Researcher: The target is the phage gp6-like head-tail connector protein from Limosilactobacillus.

Target sequence: MADSDNSEAFSQISTQDMLDELNLDNTEENNKLMSDLIQDSALIIIHAVNNNLSASEVNSDKIFNRAVKALATQLYFDRTLSQGMSLGIQLMIDHLKGEYAEWPADQQN

Starting binder sequence: SRRRFKESYKTLKEYKKEILDGKEFSIDDLKSMLDFVPALIQNGAFAEPSDPPEFVEEFLKLLEEFIPILKEQIKKY

Co-folded model of the target and the binder:
């Protein structure tokens, strides 16, 4: 969990902001949990959108960061996603696919 | 090179039609859509400078019309 392990994070979501929004105490346990959920959420979304995305391409995208925040929140309340990813998150992923999906070069003309 | 708003536009238009036709959506789905739609408007992320103005206007109208529909559906819960 050293900062050097993730010098170019995939998202810009503040762990403290998430704890505040969820009305969670600022404890070492809660910080680690939320940090892990944010990182997991970012990777899930990137893999759904385009496996080849780099942090620099996506970490400042406002819809991406919104989707990461929304998914981290859902995972906090439902770790297994027992009801599946909510439609709003799916819509954000679909939007991001339109922005970042690779298009086959051989389909030009 | 790809017009991503066409993907979201089609999906949102279909969900709006399904709601108006009486399909029931879960409260979690309704709330998450109400999270997405205003965020898309607020960030201007539904359009790019190269998009045709007609489509941009059409998409914004859809987004703005969808918000009160989502809010009304949420009241049922």
């Amino acid at each position: 969990m050293a900062d050097s392990d993730n010098s170019e994070a995939f998202s810009q979501i503040s762990t403290q902001d998430m704890l505040d929004e969820l009305n969670l105490d600022n404890t070492e346990e809660n910080n680690k949990l939320m940090s892990d959920l944010i990182q997991d959420s970012a990777l899930i979304i990137i893999h759904a959108v385009n496996n080849n995305l780099s942090a620099s391409e996506v970490n400042s995208d406002k819809i991406f960061n919104r989707a990461v925040k929304a998914l981290a929140t859902q995972l906090y309340f439902d770790r297994t996603l027992s009801q599946g990813m909510s439609l709003g998150i799916q819509l954000m992923i679909d939007h991001l696919k339109g922005e970042y999906a690779e298009w086959p070069a051989d389909q030009q003309n | 090179s790809r017009r991503r708003f066409k993907e979201s536009y089609k999906t949102l238009k279909e969900y709006k039609k399904e709601i108006l036709d009486g399909k029931e959506f879960s409260i979690d789905d309704l709330k998450s859509m109400l999270d997405f739609v205003p965020a898309l408007i607020q960030n201007g992320a539904f359009a790019e400078p190269s998009d045709p103005p007609e489509f941009v206007e059409e998409f914004l109208k859809l987004l703005e019309e969808f918000i009160p529909i989502l809010k009304e559906q949420i009241k049922k819960y």

Modeller: Every structure and outcome here is a computed prediction, and none is measured in an experiment.

Researcher: How does the binder fare with D29S/F36Y?

Modeller: The pair is disfavored by the calculation, so the start remains the working design. In the binder's second helix, D29 lies against target L87 and hydrogen bonds to its backbone, while F36 rests on target L91, M92 and H95. The variant cannot be placed reliably on the target, and this trial alone cannot say which replacement is responsible.

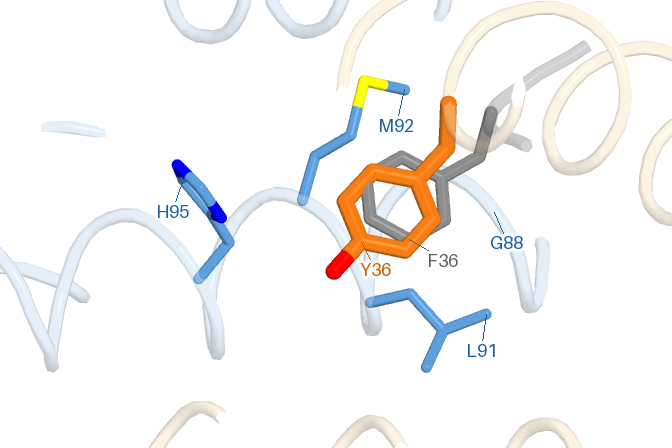
F36Y is shown with the old side chain in gray, the new one in orange, and target G88, L91, M92 and H95 in blue. These views use one predicted model apiece and draw its polar contacts as dashes; the description keeps to bonds found in a majority of the models.

Researcher: What about S8F/Y15W, in the first helix?

Modeller: It is inferior by the score and is dropped. Binder S8 only grazes target D94 and H95, whereas Y15 covers target L87 and L91. Both replacements add bulk, but the resulting complex is too uncertain to show whether either causes crowding.

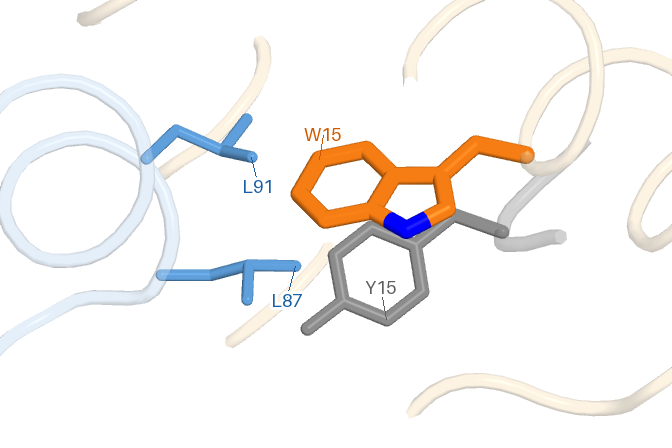
Y15W is shown beside target L87 and L91.

Researcher: And F36Y on its own?

Modeller: It is about level by the score, so F36 stays. Tyrosine meets the same target residues as phenylalanine, L91, M92 and H95, and its hydroxyl brings no evident benefit. This points to D29S as the likelier problem in the first trial, perhaps because serine is too short to keep the hydrogen bond to the target backbone.

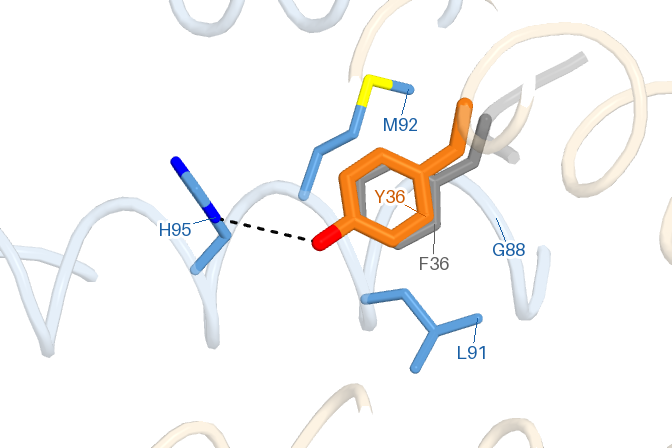
F36Y is shown among target G88, L91, M92 and H95.

Researcher: What does R2S/R4E/S32D/I74L do?

Modeller: The calculation disfavors it, and it is set aside. In the working design, binder R2 brushes target G98 and W103, R4 leans on G98, and I74, in the third helix, has no lasting contact. Binder S32 sits against target G88, hydrogen bonding to its backbone and to target S86. The variant has no dependable placement. Burying a charge at that close-fitting serine site could be costly, though the other replacements may contribute.

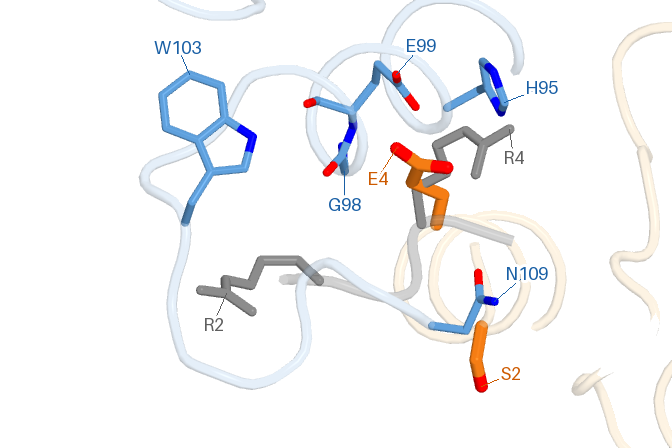
R4E and R2S are shown with target H95, G98, E99, W103 and N109.

Researcher: How does S32L/F36Q compare?

Modeller: It is inferior by the score, and the working design is unchanged. Leucine lacks the hydroxyl that binder S32 offers to target S86 and G88, and glutamine puts a polar amide where a ring covers target L91 and M92. Either could spoil the fit, but no trustworthy model of the new contacts emerges.

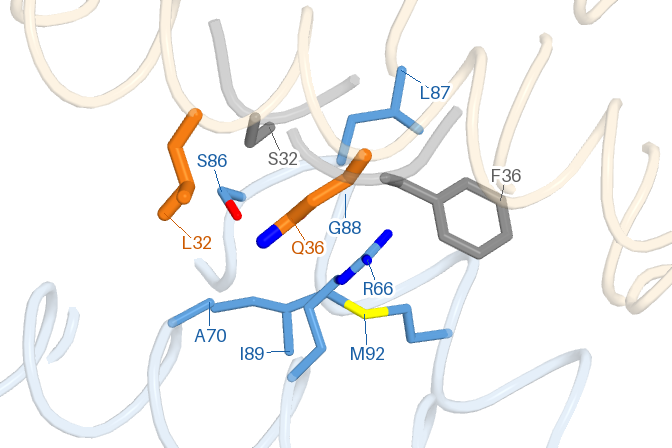
F36Q and S32L are shown with target R66, A70, S86 through I89, and M92.

Researcher: What happens with R4M/Q42E?

Modeller: This pair is favored by the calculation and becomes the working design. Binder M4 lies against target D94, where arginine meets G98. Position 42, in the second helix, has no steady contact as either glutamine or glutamate, while binder D35 gains contact with target R66. Both replacements make the binder more negative, which may suit that arginine, but their contributions cannot be separated.

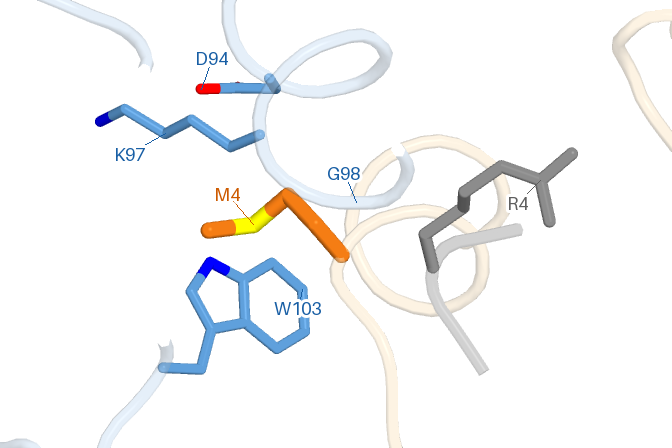
R4M is shown near target D94, K97, G98 and W103, with the old binder laid onto the new pose.

Researcher: And P38E, within the second helix?

Modeller: It is superior by the score and is carried forward. The proline has no regular partner on the target, and E38 only skims target R66, but binder E42 now forms a salt bridge with that arginine. Binder F5, M33 and D35 lose contacts with target H95, L91 and R66, respectively. Proline lacks the backbone amide hydrogen that a helix uses, so replacing it may steady the helix while adding negative charge near R66.

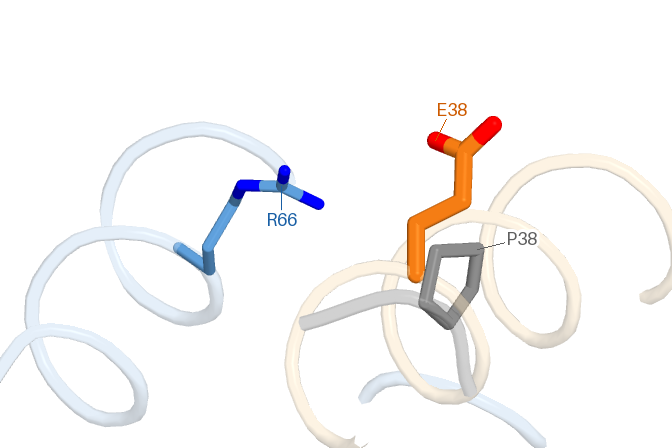
P38E is shown with target R66.

Researcher: What does the trial of F25V give?

Modeller: It is strongly disfavored by the calculation, so F25 stays. From the loop between the first two helices, the phenylalanine reaches target L87, and valine does not hold that contact. Binder Y15 also loses target L91. New contacts from binder M33 to target L87 and binder D35 to target R66 do not compensate. The large ring probably helps enclose L87 in a hydrophobic pocket.

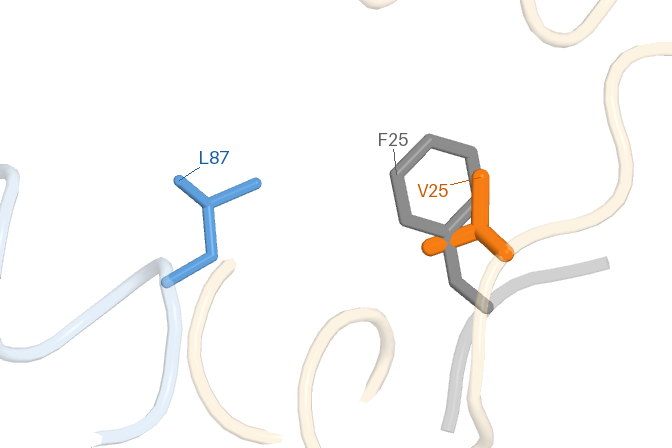
F25V is shown with target L87.

Researcher: How about A39M?

Modeller: It is far inferior by the score and is discarded. Binder A39, on the second helix, sits against target R66, and with methionine the binder's position becomes uncertain. A plausible reading is that so long a side chain does not fit where the helix approaches the target closely.

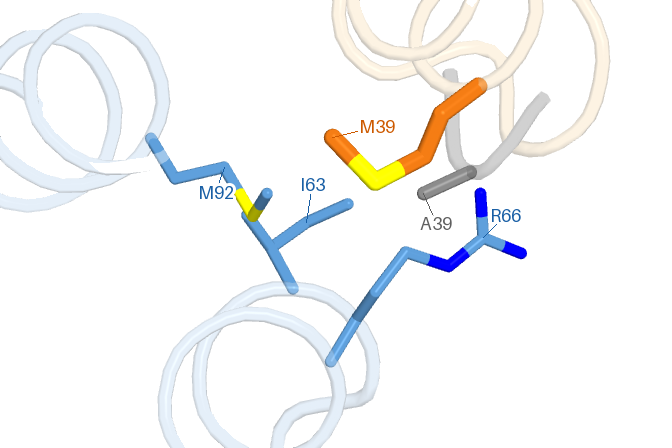
A39M is shown near target I63, R66 and M92.

Researcher: What comes of D28F?

Modeller: The calculation favors it, and it joins the working design. Early in the second helix, binder D28 makes only glancing contact with target Q74 and S86. Phenylalanine settles against target Q74 and F77. The ring probably extends the buried surface onto an aromatic patch that a short, charged side chain cannot use.

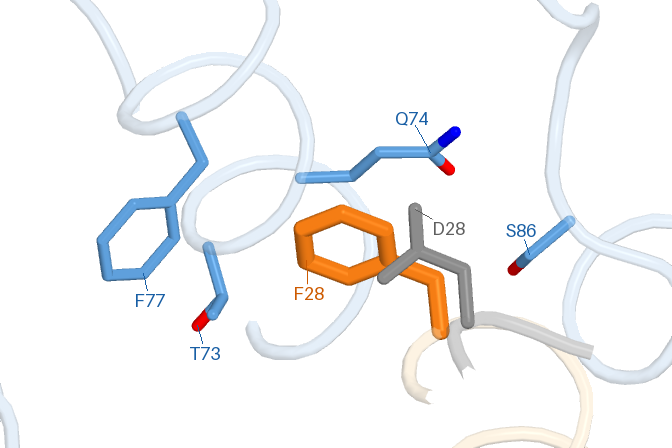
D28F is shown with target T73, Q74, F77 and S86.

Researcher: And D35Q?

Modeller: The score is essentially unchanged, and D35 is retained. In the current working design, this second-helix aspartate lies against target R66, with a salt bridge and a backbone hydrogen bond. Glutamine keeps a hydrogen bond to R66. The charge seems dispensable here, possibly because binder E38 and E42 already supply acids nearby.

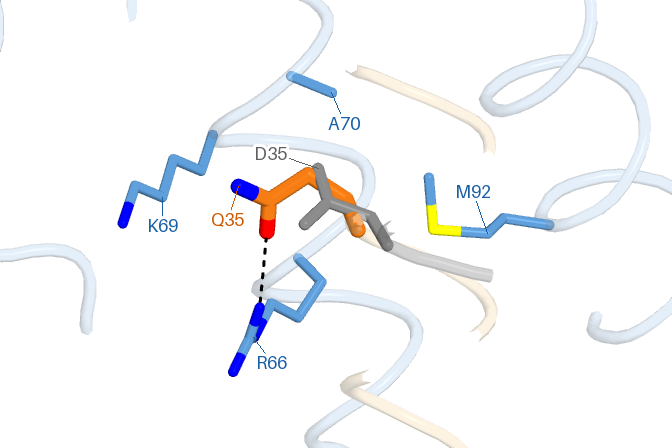
D35Q is shown with target R66, K69, A70 and M92.

Researcher: How does Y15M/D29E/E42K/A45H fare?

Modeller: It is heavily disfavored by the calculation, and none of it is kept. With no credible placement for the variant, only the old contacts offer clues. Y15M removes a ring from target L87 and L91, D29E lengthens the side chain that bonds to the L87 backbone, and E42K turns a partner of target R66 into a like charge. Binder A45, in a loop, scarcely reaches target H95. Several of these changes could share the blame.

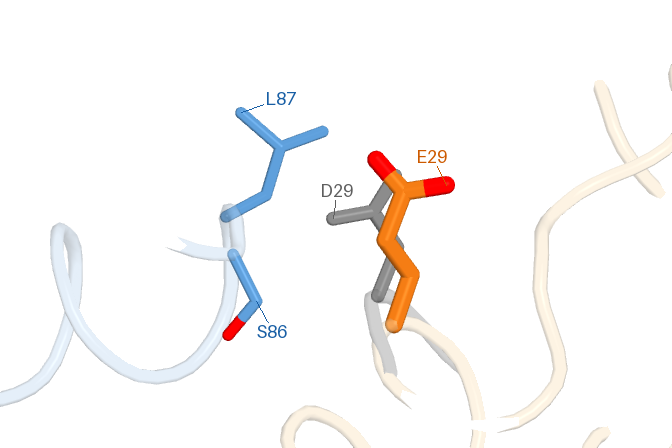
D29E is shown beside target S86 and L87.

Researcher: What about Y15W alone?

Modeller: It is superior by the score and enters the working design. Tryptophan keeps the tyrosine's contacts with target L87 and L91 and adds G88, so its broader ring probably covers this patch better. Elsewhere, binder S8 gains a hydrogen bond to target H95, and binder M33 and F36 gain target L87 and I63, respectively. This casts suspicion on S8F in the earlier pairing, although the rest of the binder also differs between the two trials.

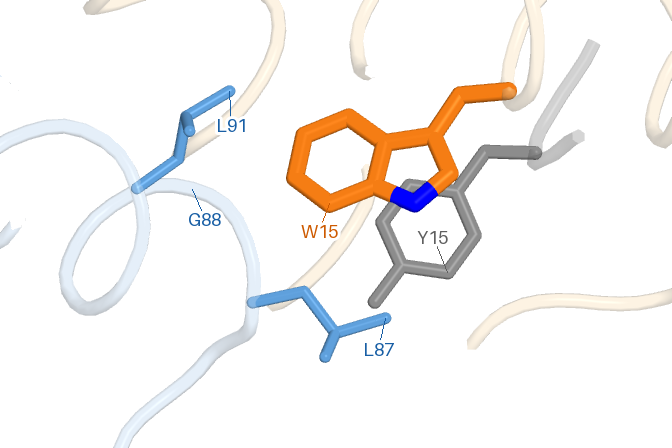
Y15W is shown with target L87, G88 and L91.

Researcher: What is the outcome of F5H/S32T/E38H/L40E?

Modeller: The variant is far inferior by the score and is not adopted. Binder position 5 loses its contact with target H95, and histidine gives up the salt bridge that E38 by now makes with target R66. Binder M4 loses target H95 and E99, and S8 loses its hydrogen bond. T32 preserves the serine's hydrogen bonds and adds contact with target S86 and I89, while E40, like leucine, only grazes target I63 and H95. The missing salt bridge and a new charge near hydrophobic I63 are plausible causes, but neither is isolated.

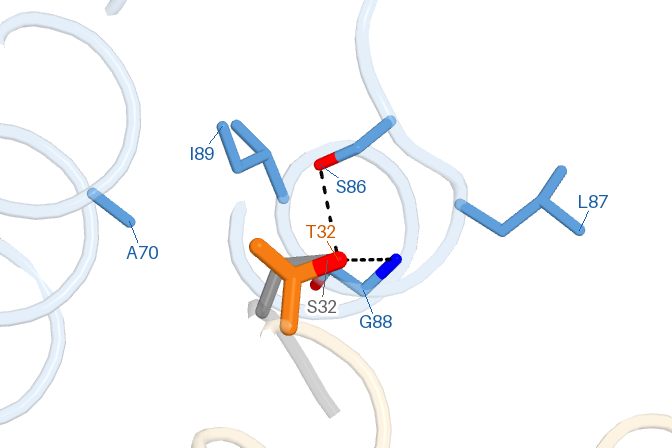
S32T is shown with target A70, S86, L87, G88 and I89.

Researcher: And S1K/M4R/T11I/F28S?

Modeller: The calculation disfavors it, so the working design stands. Binder K1 touches target E99 in place of a backbone hydrogen bond to G98. R4 keeps target G98 but lacks the methionine's contacts with H95 and E99, and I11 meets target L91 just as threonine does. S28 retains target Q74 but loses F77. Binder R2 gains a backbone hydrogen bond with target G98, and R3 a salt bridge with target E99, without making up the difference. The D28F result suggests that losing the ring is part of the cost.

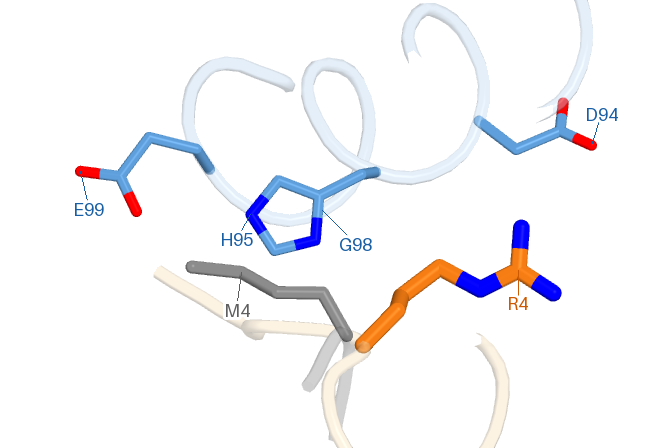
M4R is shown near target D94, H95, G98 and E99.

Researcher: How does F5R/A39V/L40Y/N43T compare?

Modeller: It is favored by the calculation and becomes the working design. Binder V39 adds target K62 to the alanine's contacts with I63 and R66, so a compact branched side chain seems to fit where methionine may not. Y40 rests on target I63 and H95, which leucine hardly reaches, and hydrogen bonds to H95. T43 meets target K62 more fully than asparagine, and binder E42 gains a salt bridge to it.

Near the binder's N-terminus, R5 gives up target H95, S1 loses its bond to target G98, and M4 moves off target G98 and E99 and gains D94. The closer fit of the second helix probably outweighs those losses, though no single replacement can take the credit.

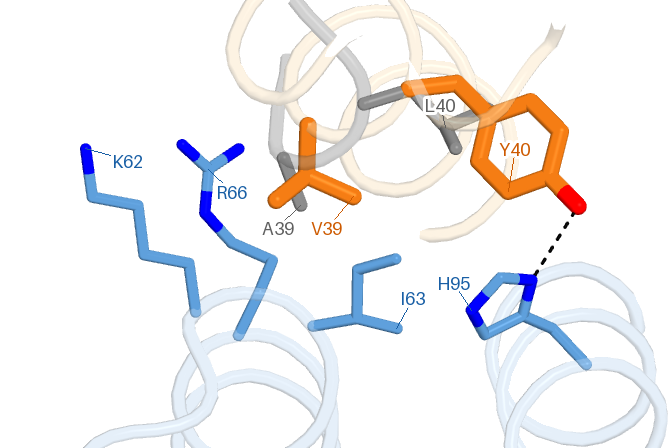
A39V and L40Y are shown with target K62, I63, R66 and H95.

Researcher: Which design is best overall?

Modeller: That working design, which carries R4M/F5R/Y15W/D28F/P38E/A39V/L40Y/Q42E/N43T. It is far superior to the start by the score, and its interface is predicted with confidence.

Final binder sequence: SRRMRKESYKTLKEWKKEILDGKEFSIFDLKSMLDFVEVYIETGAFAEPSDPPEFVEEFLKLLEEFIPILKEQIKKY

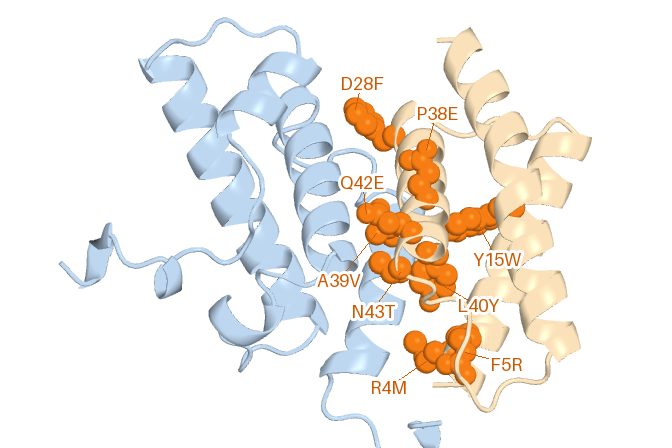
The whole final complex is shown with the target in pale blue, the binder in pale orange, and side chains that differ from the start as orange spheres.

Researcher: What does this target want from a binder?

Modeller: The predictions favor a largely hydrophobic cover over target L87, L91 and M92. It comes from large rings at binder positions 15, 25 and 36, supported by T11, L12 and M33. Tryptophan is preferred to tyrosine at 15, and phenylalanine or tyrosine serves at 36. Another ring at 28 reaches target Q74 and F77. Between these patches, binder D29 and S32 supply short polar side chains for hydrogen bonds to target S86 and the backbone of L87 and G88.

Further along the second helix, the predictions favor glutamates at 38 and 42 facing target R66, with E42 also reaching K62, while 35 accepts an acid or an amide. Compact V39 and T43 are favored as part of a group with Y40, which bonds to target H95. The clearest things to avoid are shrinking the ring at 25 to valine, a long side chain at 39, and proline at 38. On the weaker evidence of combined replacements, the predictions also discourage changing D29, putting a bulky or charged residue at 32, and removing the glutamates that face target R66.